Mutations in a minibinder designed against a DUF4326 domain-containing protein

The starting design was an 89-residue helical minibinder that lay mainly against the loops of a DUF4326 domain-containing protein. All structures and binding outcomes described here were computed, not measured.

Target sequence: MIFAGLARQCTHYCGRPNYYAGVGKDLSVLGNPFHMEHSLDRDRVCDEYENYFFRSLELDPEFAMAVNTIIEDYRNSNGKHIVLGCFCKPKKRCHCDTIVNYVKSVVDGESVNG

Starting binder sequence: PSLEEVLKVVDPLAEELMNILESDDSDEVDQGWLVIEGLGEIIYDYKKGREPSFTLAEKGIEFMAKNPTPLRIKKVAIAKRMLSLLKQV

Backbone model:
Amino acid sequence: MIFAGLARQCTHYCGRPNYYAGVGKDLSVLGNPFHMEHSLDRDRVCDEYENYFFRSLELDPEFAMAVNTIIEDYRNSNGKHIVLGCFCKPKKRCHCDTIVNYVKSVVDGESVNG
Amino acid sequence: PSLEEVLKVVDPLAEELMNILESDDSDEVDQGWLVIEGLGEIIYDYKKGREPSFTLAEKGIEFMAKNPTPLRIKKVAIAKRMLSLLKQV
């Protein structure tokens, strides 16, 4: 199973560099560069991240390598949870939702589409 | 004081605050995890030799302080002490 969760209890930290990130794999290259000033910005910032995510997959090898790390770990999870860490979850939309949905589409799409 | 000396006090306070936040369903409104993020960025920046911004932590503390409840008072007290100590670095 793959989902977004708390930064201190994650398997893969995907937020901006932070002292309170958990002991999981540090994938802070995936952090959301679009800063939110208040709660009304959340949807806009997450939408901007989604476009940034797909551009970065194509153009940034370090970013693509980090996403592939999550894909491979999910494929090989053997029933264990993959938890992408941020400071918004479990209660709020965040950029990790984009990553979860993409990784699911790749790995779960493989078993459906062959 | 050095960051290392300050963290000897800040680290146990952070653990206490995070334990409260993990058990508190009302935190979604209080934005207490945003305060933790702000404090963690301050510490990270100090470790990298950069000047930190205190704004994110200050805004979150201010939000929690506006309508006090017993739990909000406790979260604010811990967070304010952490921030005060970090400003001494």

From binder helix 1, Leu7 and Asp11 met target Tyr19, Ala14 and Met18 packed against target Tyr20, and Glu15 and Glu22 formed salt bridges with target Arg8. From helix 2, Glu37 and Glu41 paired with target Arg16, while Gly40, Ile43 and Lys47 lined target Tyr19. Each mutant was made from, and compared with, the best design so far, called the reference.

Mutant 1, E28D+R81K. Binder Glu28 grazed target Lys91, and binder Arg81 had no stable contact. Relative to the starting design, the predicted interaction was neither stronger nor weaker. Neither new residue engaged the target, suggesting that these conservative changes fell outside the important contacts. They were not kept.

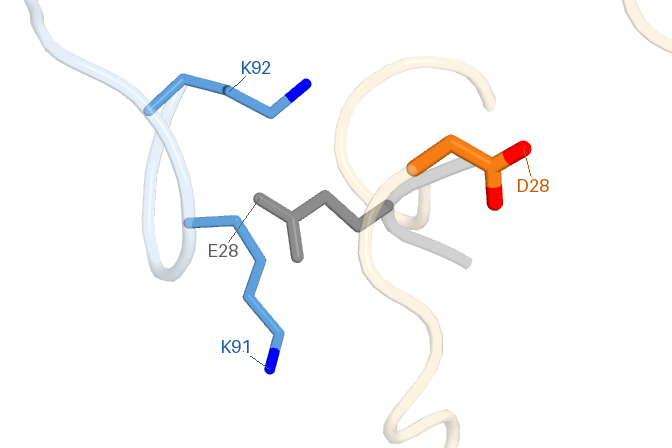
E28D beside target Lys91 and Lys92, with the old side chain gray, the new one orange and target residues blue. Dashes in these pictures mark polar contacts in a single prediction; the text follows the consensus of the predictions, so the two can differ.

Mutant 2, D11I+D25Q+M82I. Binder Asp11 hydrogen-bonded to target Tyr19, Asp25 made a backbone hydrogen bond with target Lys91, and Met82 brushed target Tyr20. With these mutations in place, predicted binding was weaker, and they were discarded. Gln25 still bonded to Lys91 and Ile82 made no contact. Ile11 could not replace the bond to Tyr19, and binder Leu7 also left that ring, so a looser hold on the tyrosine was a plausible cause.

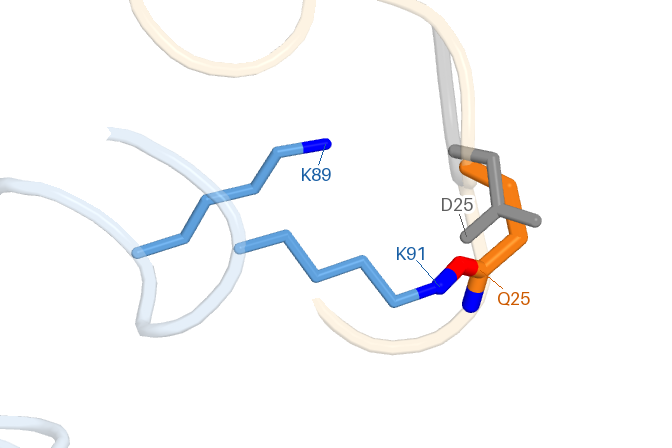
D25Q near target Lys89 and Lys91, with the old binder overlaid on the new pose.

Mutant 3, E22Q+D25G. Binder Glu22 formed a salt bridge with target Arg8, and Asp25 had its backbone bond to target Lys91. Set against the reference, the mutant was indistinguishable in predicted binding and was not kept. Gly25 only skimmed Lys91. Gln22 packed on target Leu6 and hydrogen-bonded to target Arg8 and Gln9, while binder Met18 and Asn19 gained bonds to Arg8. These neutral bonds may have made up for the missing ion pair.

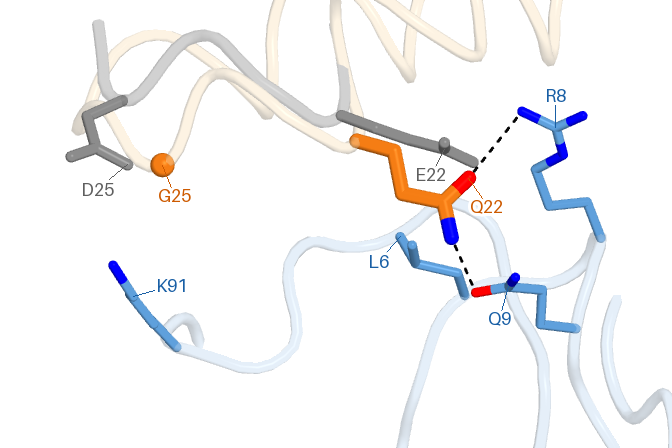
E22Q and D25G with target Leu6, Arg8, Gln9 and Lys91.

Mutant 4, D25F+E37W. Binder Asp25 bonded to target Lys91, while binder Glu37 paired with target Arg16, made a backbone bond with target Asn18 and packed on target Phe87. The predicted effect was weaker binding, and the reference stood. Phe25 scarcely reached Lys91, and Trp37 retained the Asn18 and Phe87 contacts but not the salt bridge. Since mutant 3 had tolerated losing the Lys91 bond, the lost pairing with Arg16 was the stronger suspect.

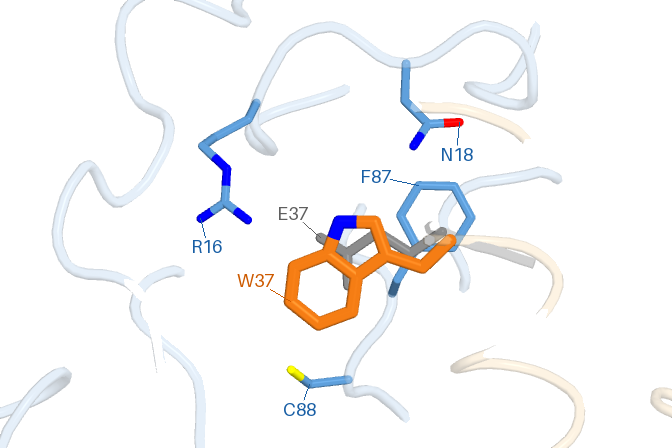
E37W among target Arg16, Asn18, Phe87 and Cys88.

Mutant 5, N19S+E28D. Binder Asn19 and Glu28 lightly touched target Arg8 and Lys91, respectively. As a result of the mutations, predicted affinity was neither gained nor lost. Neither shorter side chain had a lasting contact, but probably little was given up because the original contacts were marginal. The mutations were not carried forward.

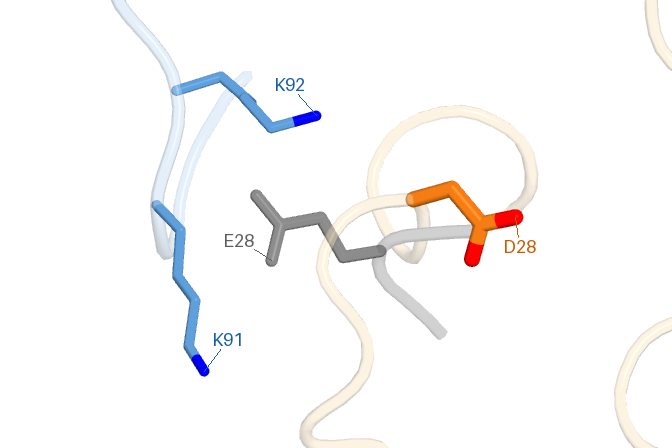
E28D near target Lys91 and Lys92.

Mutant 6, M18F+G38N. Binder Met18 packed against target Arg8 and Tyr20, and binder Gly38 made no contact. Relative to the reference, the modelled interaction was stronger, and this mutant became the new reference. Phe18 kept both partners, and its flat ring may have suited the arginine and tyrosine better than a flexible methionine. Asn38 stayed off the target but might have steadied helix 2, so neither mutation could be credited alone. Binder Leu34 and Leu56 also gained packing on target Met36 and Glu37, respectively.

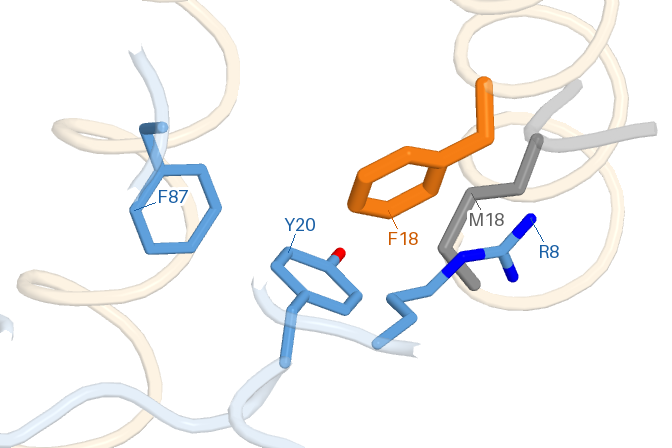
M18F with target Arg8, Tyr20 and Phe87.

Mutant 7, D30N+E37K. In the reference, binder Asp30 paired with target Arg42 and packed on target Lys92, and binder Glu37 paired with target Arg16. With both mutations in place, predicted binding was far weaker, and they were rejected. Asn30 made only glancing contacts, and Lys37 put a positive charge beside Arg16. Losing salt bridges to both arginines while adding repulsion probably accounted for the large drop.

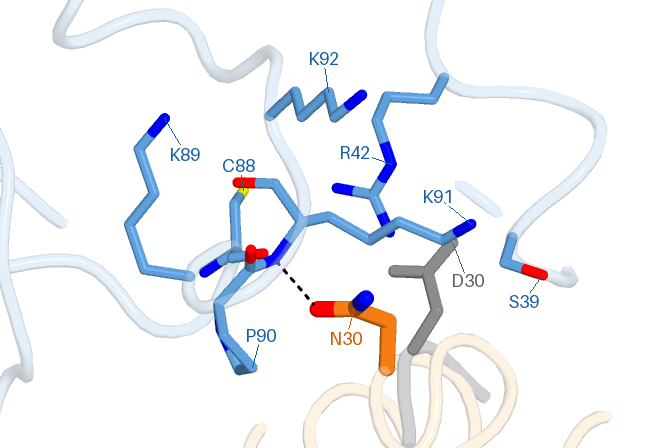
D30N with target Ser39, Arg42 and the stretch from Cys88 to Lys92.

Mutant 8, V10P+G40Q. Binder Val10 grazed target Tyr20, and Gly40 shared a backbone-to-backbone hydrogen bond with target Tyr19. Compared with the reference, predicted binding was far inferior, and the mutant was dropped. No reliable pose emerged, leaving the new contacts unknown. Proline could have disrupted helix 1, and glutamine could have blocked the close backbone approach that glycine allowed.

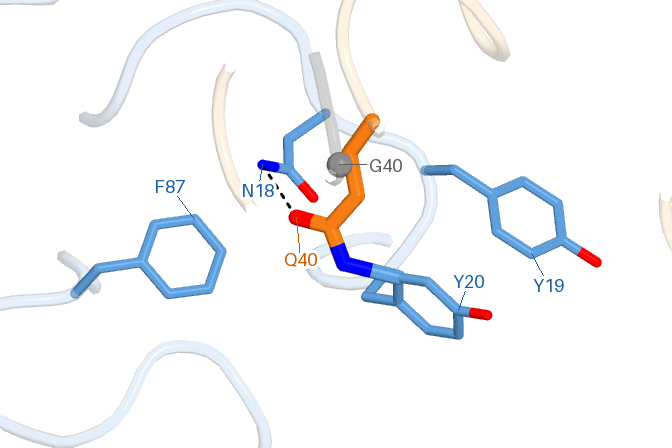
G40Q with target Asn18, Tyr19, Tyr20 and Phe87.

Mutant 9, P1Q+Q31D. Binder Pro1 had no stable contact, while Gln31 packed on target His38 and hydrogen-bonded to the backbone of target Ser39. The expected effect was stronger binding, and the mutant became the reference. Gln1 remained free. Asp31 kept the earlier contacts and added packing and a further hydrogen bond with Ser39, and binder Glu28 gained a backbone bond with target Lys92. The short carboxylate plausibly suited the serine, although it was not tested alone.

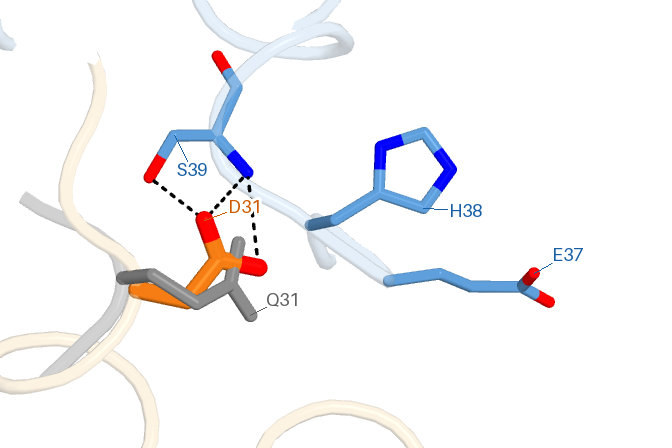
Q31D beside target Glu37, His38 and Ser39.

Mutant 10, E28D+E41I. Binder Glu28 had its backbone bond with target Lys92, and Glu41 packed and formed a salt bridge with target Arg16. As a result of these mutations, predicted affinity was lost, and the reference was retained. Asp28 left the target, Ile41 only brushed it, and binder Glu37 also lost its bridge to Arg16. The unpaired arginine was the likelier cause, as E28D had appeared harmless earlier, albeit before the Lys92 bond formed.

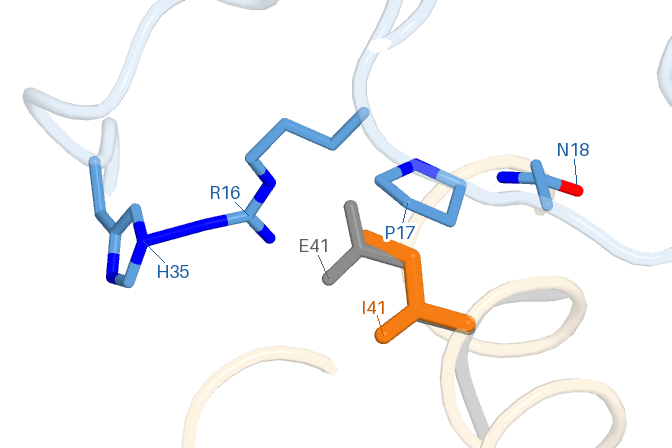
E41I with target Arg16, Pro17, Asn18 and His35.

Mutant 11, V29L+L34I+F63R. Binder Val29 packed on target Leu40, Leu34 on target Met36 and His38, and Phe63 on His38. Relative to the reference, the predicted interaction was stronger, and all three mutations were carried forward. Leu29 touched the target only lightly, Ile34 kept both partners, and Arg63 added a hydrogen bond to the backbone of target Glu37 while still packing on His38. A positive donor beside this acidic residue may have helped, but neighboring contacts also shifted: binder Asp27 gained a backbone bond with target Lys89, while binder Glu28 and Asp31 lost bonds.

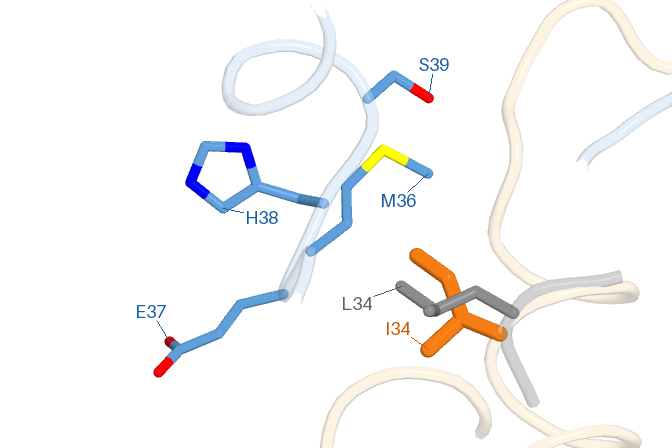
L34I with target Met36, Glu37, His38 and Ser39.

Mutant 12, E22R+I43V+L56F. Binder Glu22 packed on target Leu6 and paired with target Arg8, Ile43 packed on target Tyr19 and Tyr20, and Leu56 on target His35 and Glu37. With these mutations in place, modelled binding was weaker, and none was kept. Phe56 preserved its contacts, but Arg22 brought like charge near Arg8, and both Val43 and binder Ile36 lost Tyr20. Repulsion and thinner packing probably both contributed.

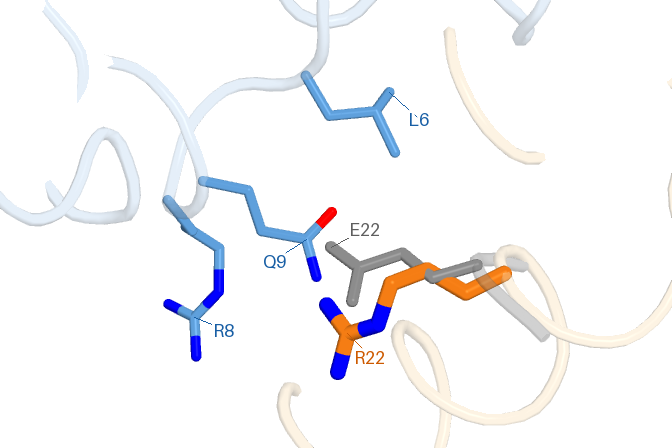
E22R near target Leu6, Arg8 and Gln9.

Mutant 13, F18L+M82G. Binder Phe18 packed on target Arg8, Tyr20 and Phe87, and Met82 brushed Tyr20. Set against the reference, predicted binding was about the same, and the reference stayed. Gly82 made no contact, and Leu18 kept Arg8 and Phe87 but lost Tyr20. New hydrogen bonds from binder Asp11 to Tyr20 and binder Asn19 to Arg8 may have compensated, and an aromatic ring at position 18 appeared dispensable.

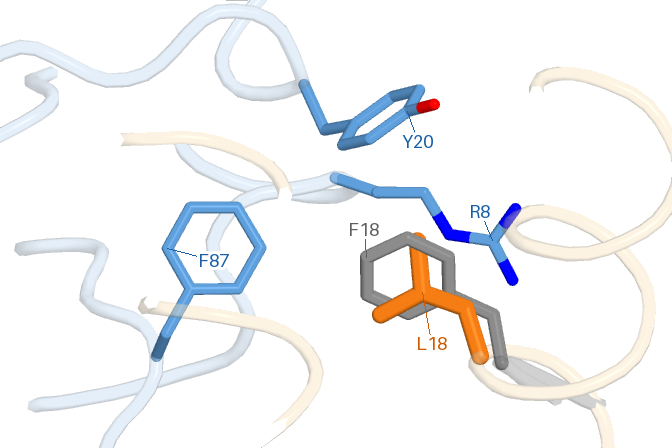
F18L with target Arg8, Tyr20 and Phe87.

Mutant 14, D27L+L29N+L39H. Binder Asp27 made a backbone bond with target Lys89, Leu29 grazed target Ser39 and Lys89, and binder Leu39 had no stable contact. The computed effect was weaker binding, so the mutations were discarded. Leu27 lost the bond, Asn29 and His39 made only faint contacts, and binder Asp30 lost its hold on target Met36 and Ser39. The loop leading into helix 2 may have shifted, or histidine may have disturbed the binder's own packing.

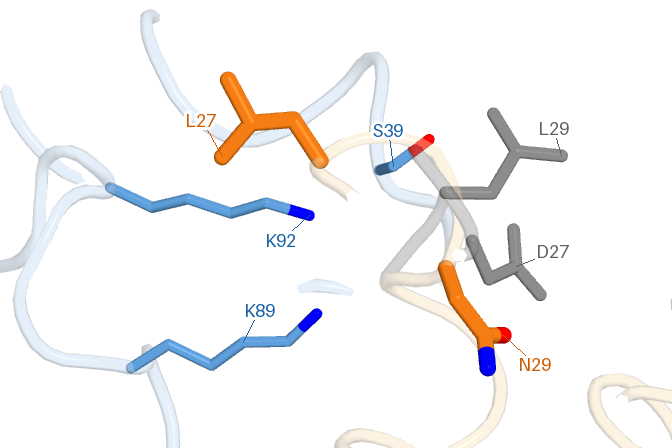
L29N and D27L near target Ser39, Lys89 and Lys92.

Mutant 15, F18W+I43Y. Binder Phe18 lay against target Arg8, Tyr20 and Phe87, and Ile43 against target Tyr19 and Tyr20. As a result of the mutations, much predicted affinity was lost, and they were rejected. Trp18 kept the same partners, but Tyr43 lost Tyr20, binder Lys47 left Tyr19 and binder Trp33 left Phe87. The larger rings may have crowded the target's tyrosines, though the contacts alone did not explain so large a drop.

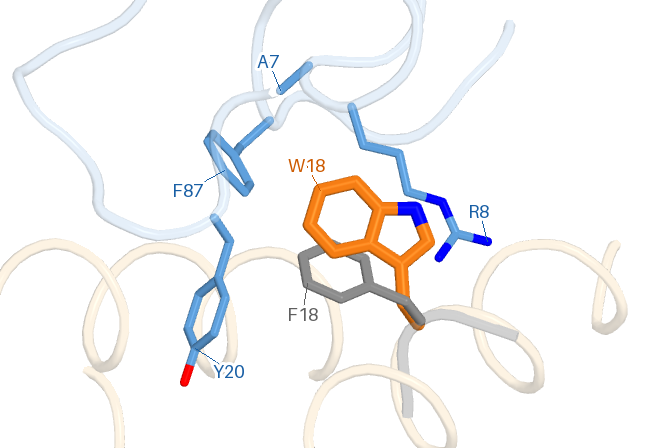
F18W with target Ala7, Arg8, Tyr20 and Phe87.

Mutant 16, A14L+E41K+R63Q. Binder Ala14 packed on target Tyr20, Glu41 paired with target Arg16, and Arg63 bonded to the backbone of target Glu37 and packed on target His38. Relative to the reference, the predicted interaction was far weaker, and the mutant was not kept. Leu14 still met Tyr20, but Lys41 lost the salt bridge and Gln63 lost both its bond and its close packing. Charge reversal near Arg16 probably contributed, as in mutant 7.

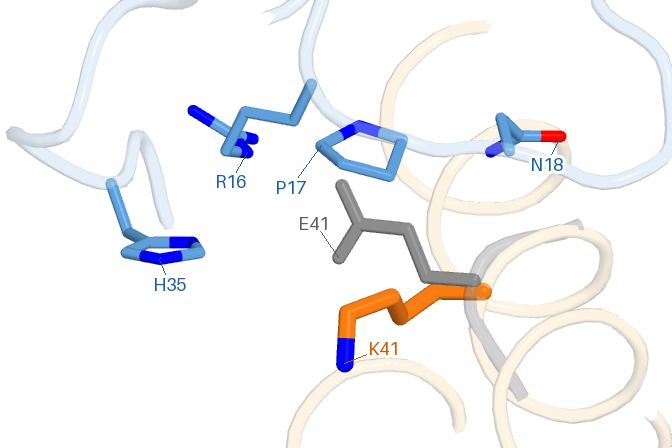
E41K with target Arg16, Pro17, Asn18 and His35.

The best design overall was mutant 11, which carried P1Q+M18F+V29L+Q31D+L34I+G38N+F63R. It had a confidently modelled interface and was predicted to bind far better than the starting design.

Final binder sequence: QSLEEVLKVVDPLAEELFNILESDDSDELDDGWIVIENLGEIIYDYKKGREPSFTLAEKGIERMAKNPTPLRIKKVAIAKRMLSLLKQV

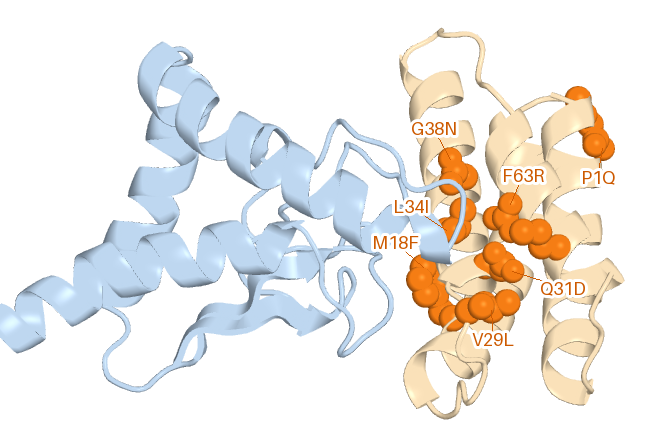
The final complex, with the target pale blue, the binder pale orange and side chains that differ from the start as orange spheres.

The predictions favored acidic binder residues facing the target's arginines: Glu37 and Glu41 at Arg16, Asp30 at Arg42, and Glu15 and Glu22 at Arg8, although neutral glutamine was tolerated at position 22. Around target Tyr19, Tyr20 and Phe87, they favored a close fit, with glycine at binder position 40, isoleucine at 43, phenylalanine or leucine at 18 and a hydrogen-bonding aspartate at 11. Along target His35 to His38, the best design used hydrophobic Ile34 and Leu56 together with basic Lys59 and Arg63 directed at target Glu37, and binder Asp27 and Trp33 held target Lys89.

Because mutations always came in groups, these assignments remained inferences. The predictions argued against positive charge facing Arg8 or Arg16, removal of either glutamate at Arg16, and larger rings at binder positions 18 and 43 together. They also disfavored a proline within helix 1 combined with a side chain at position 40.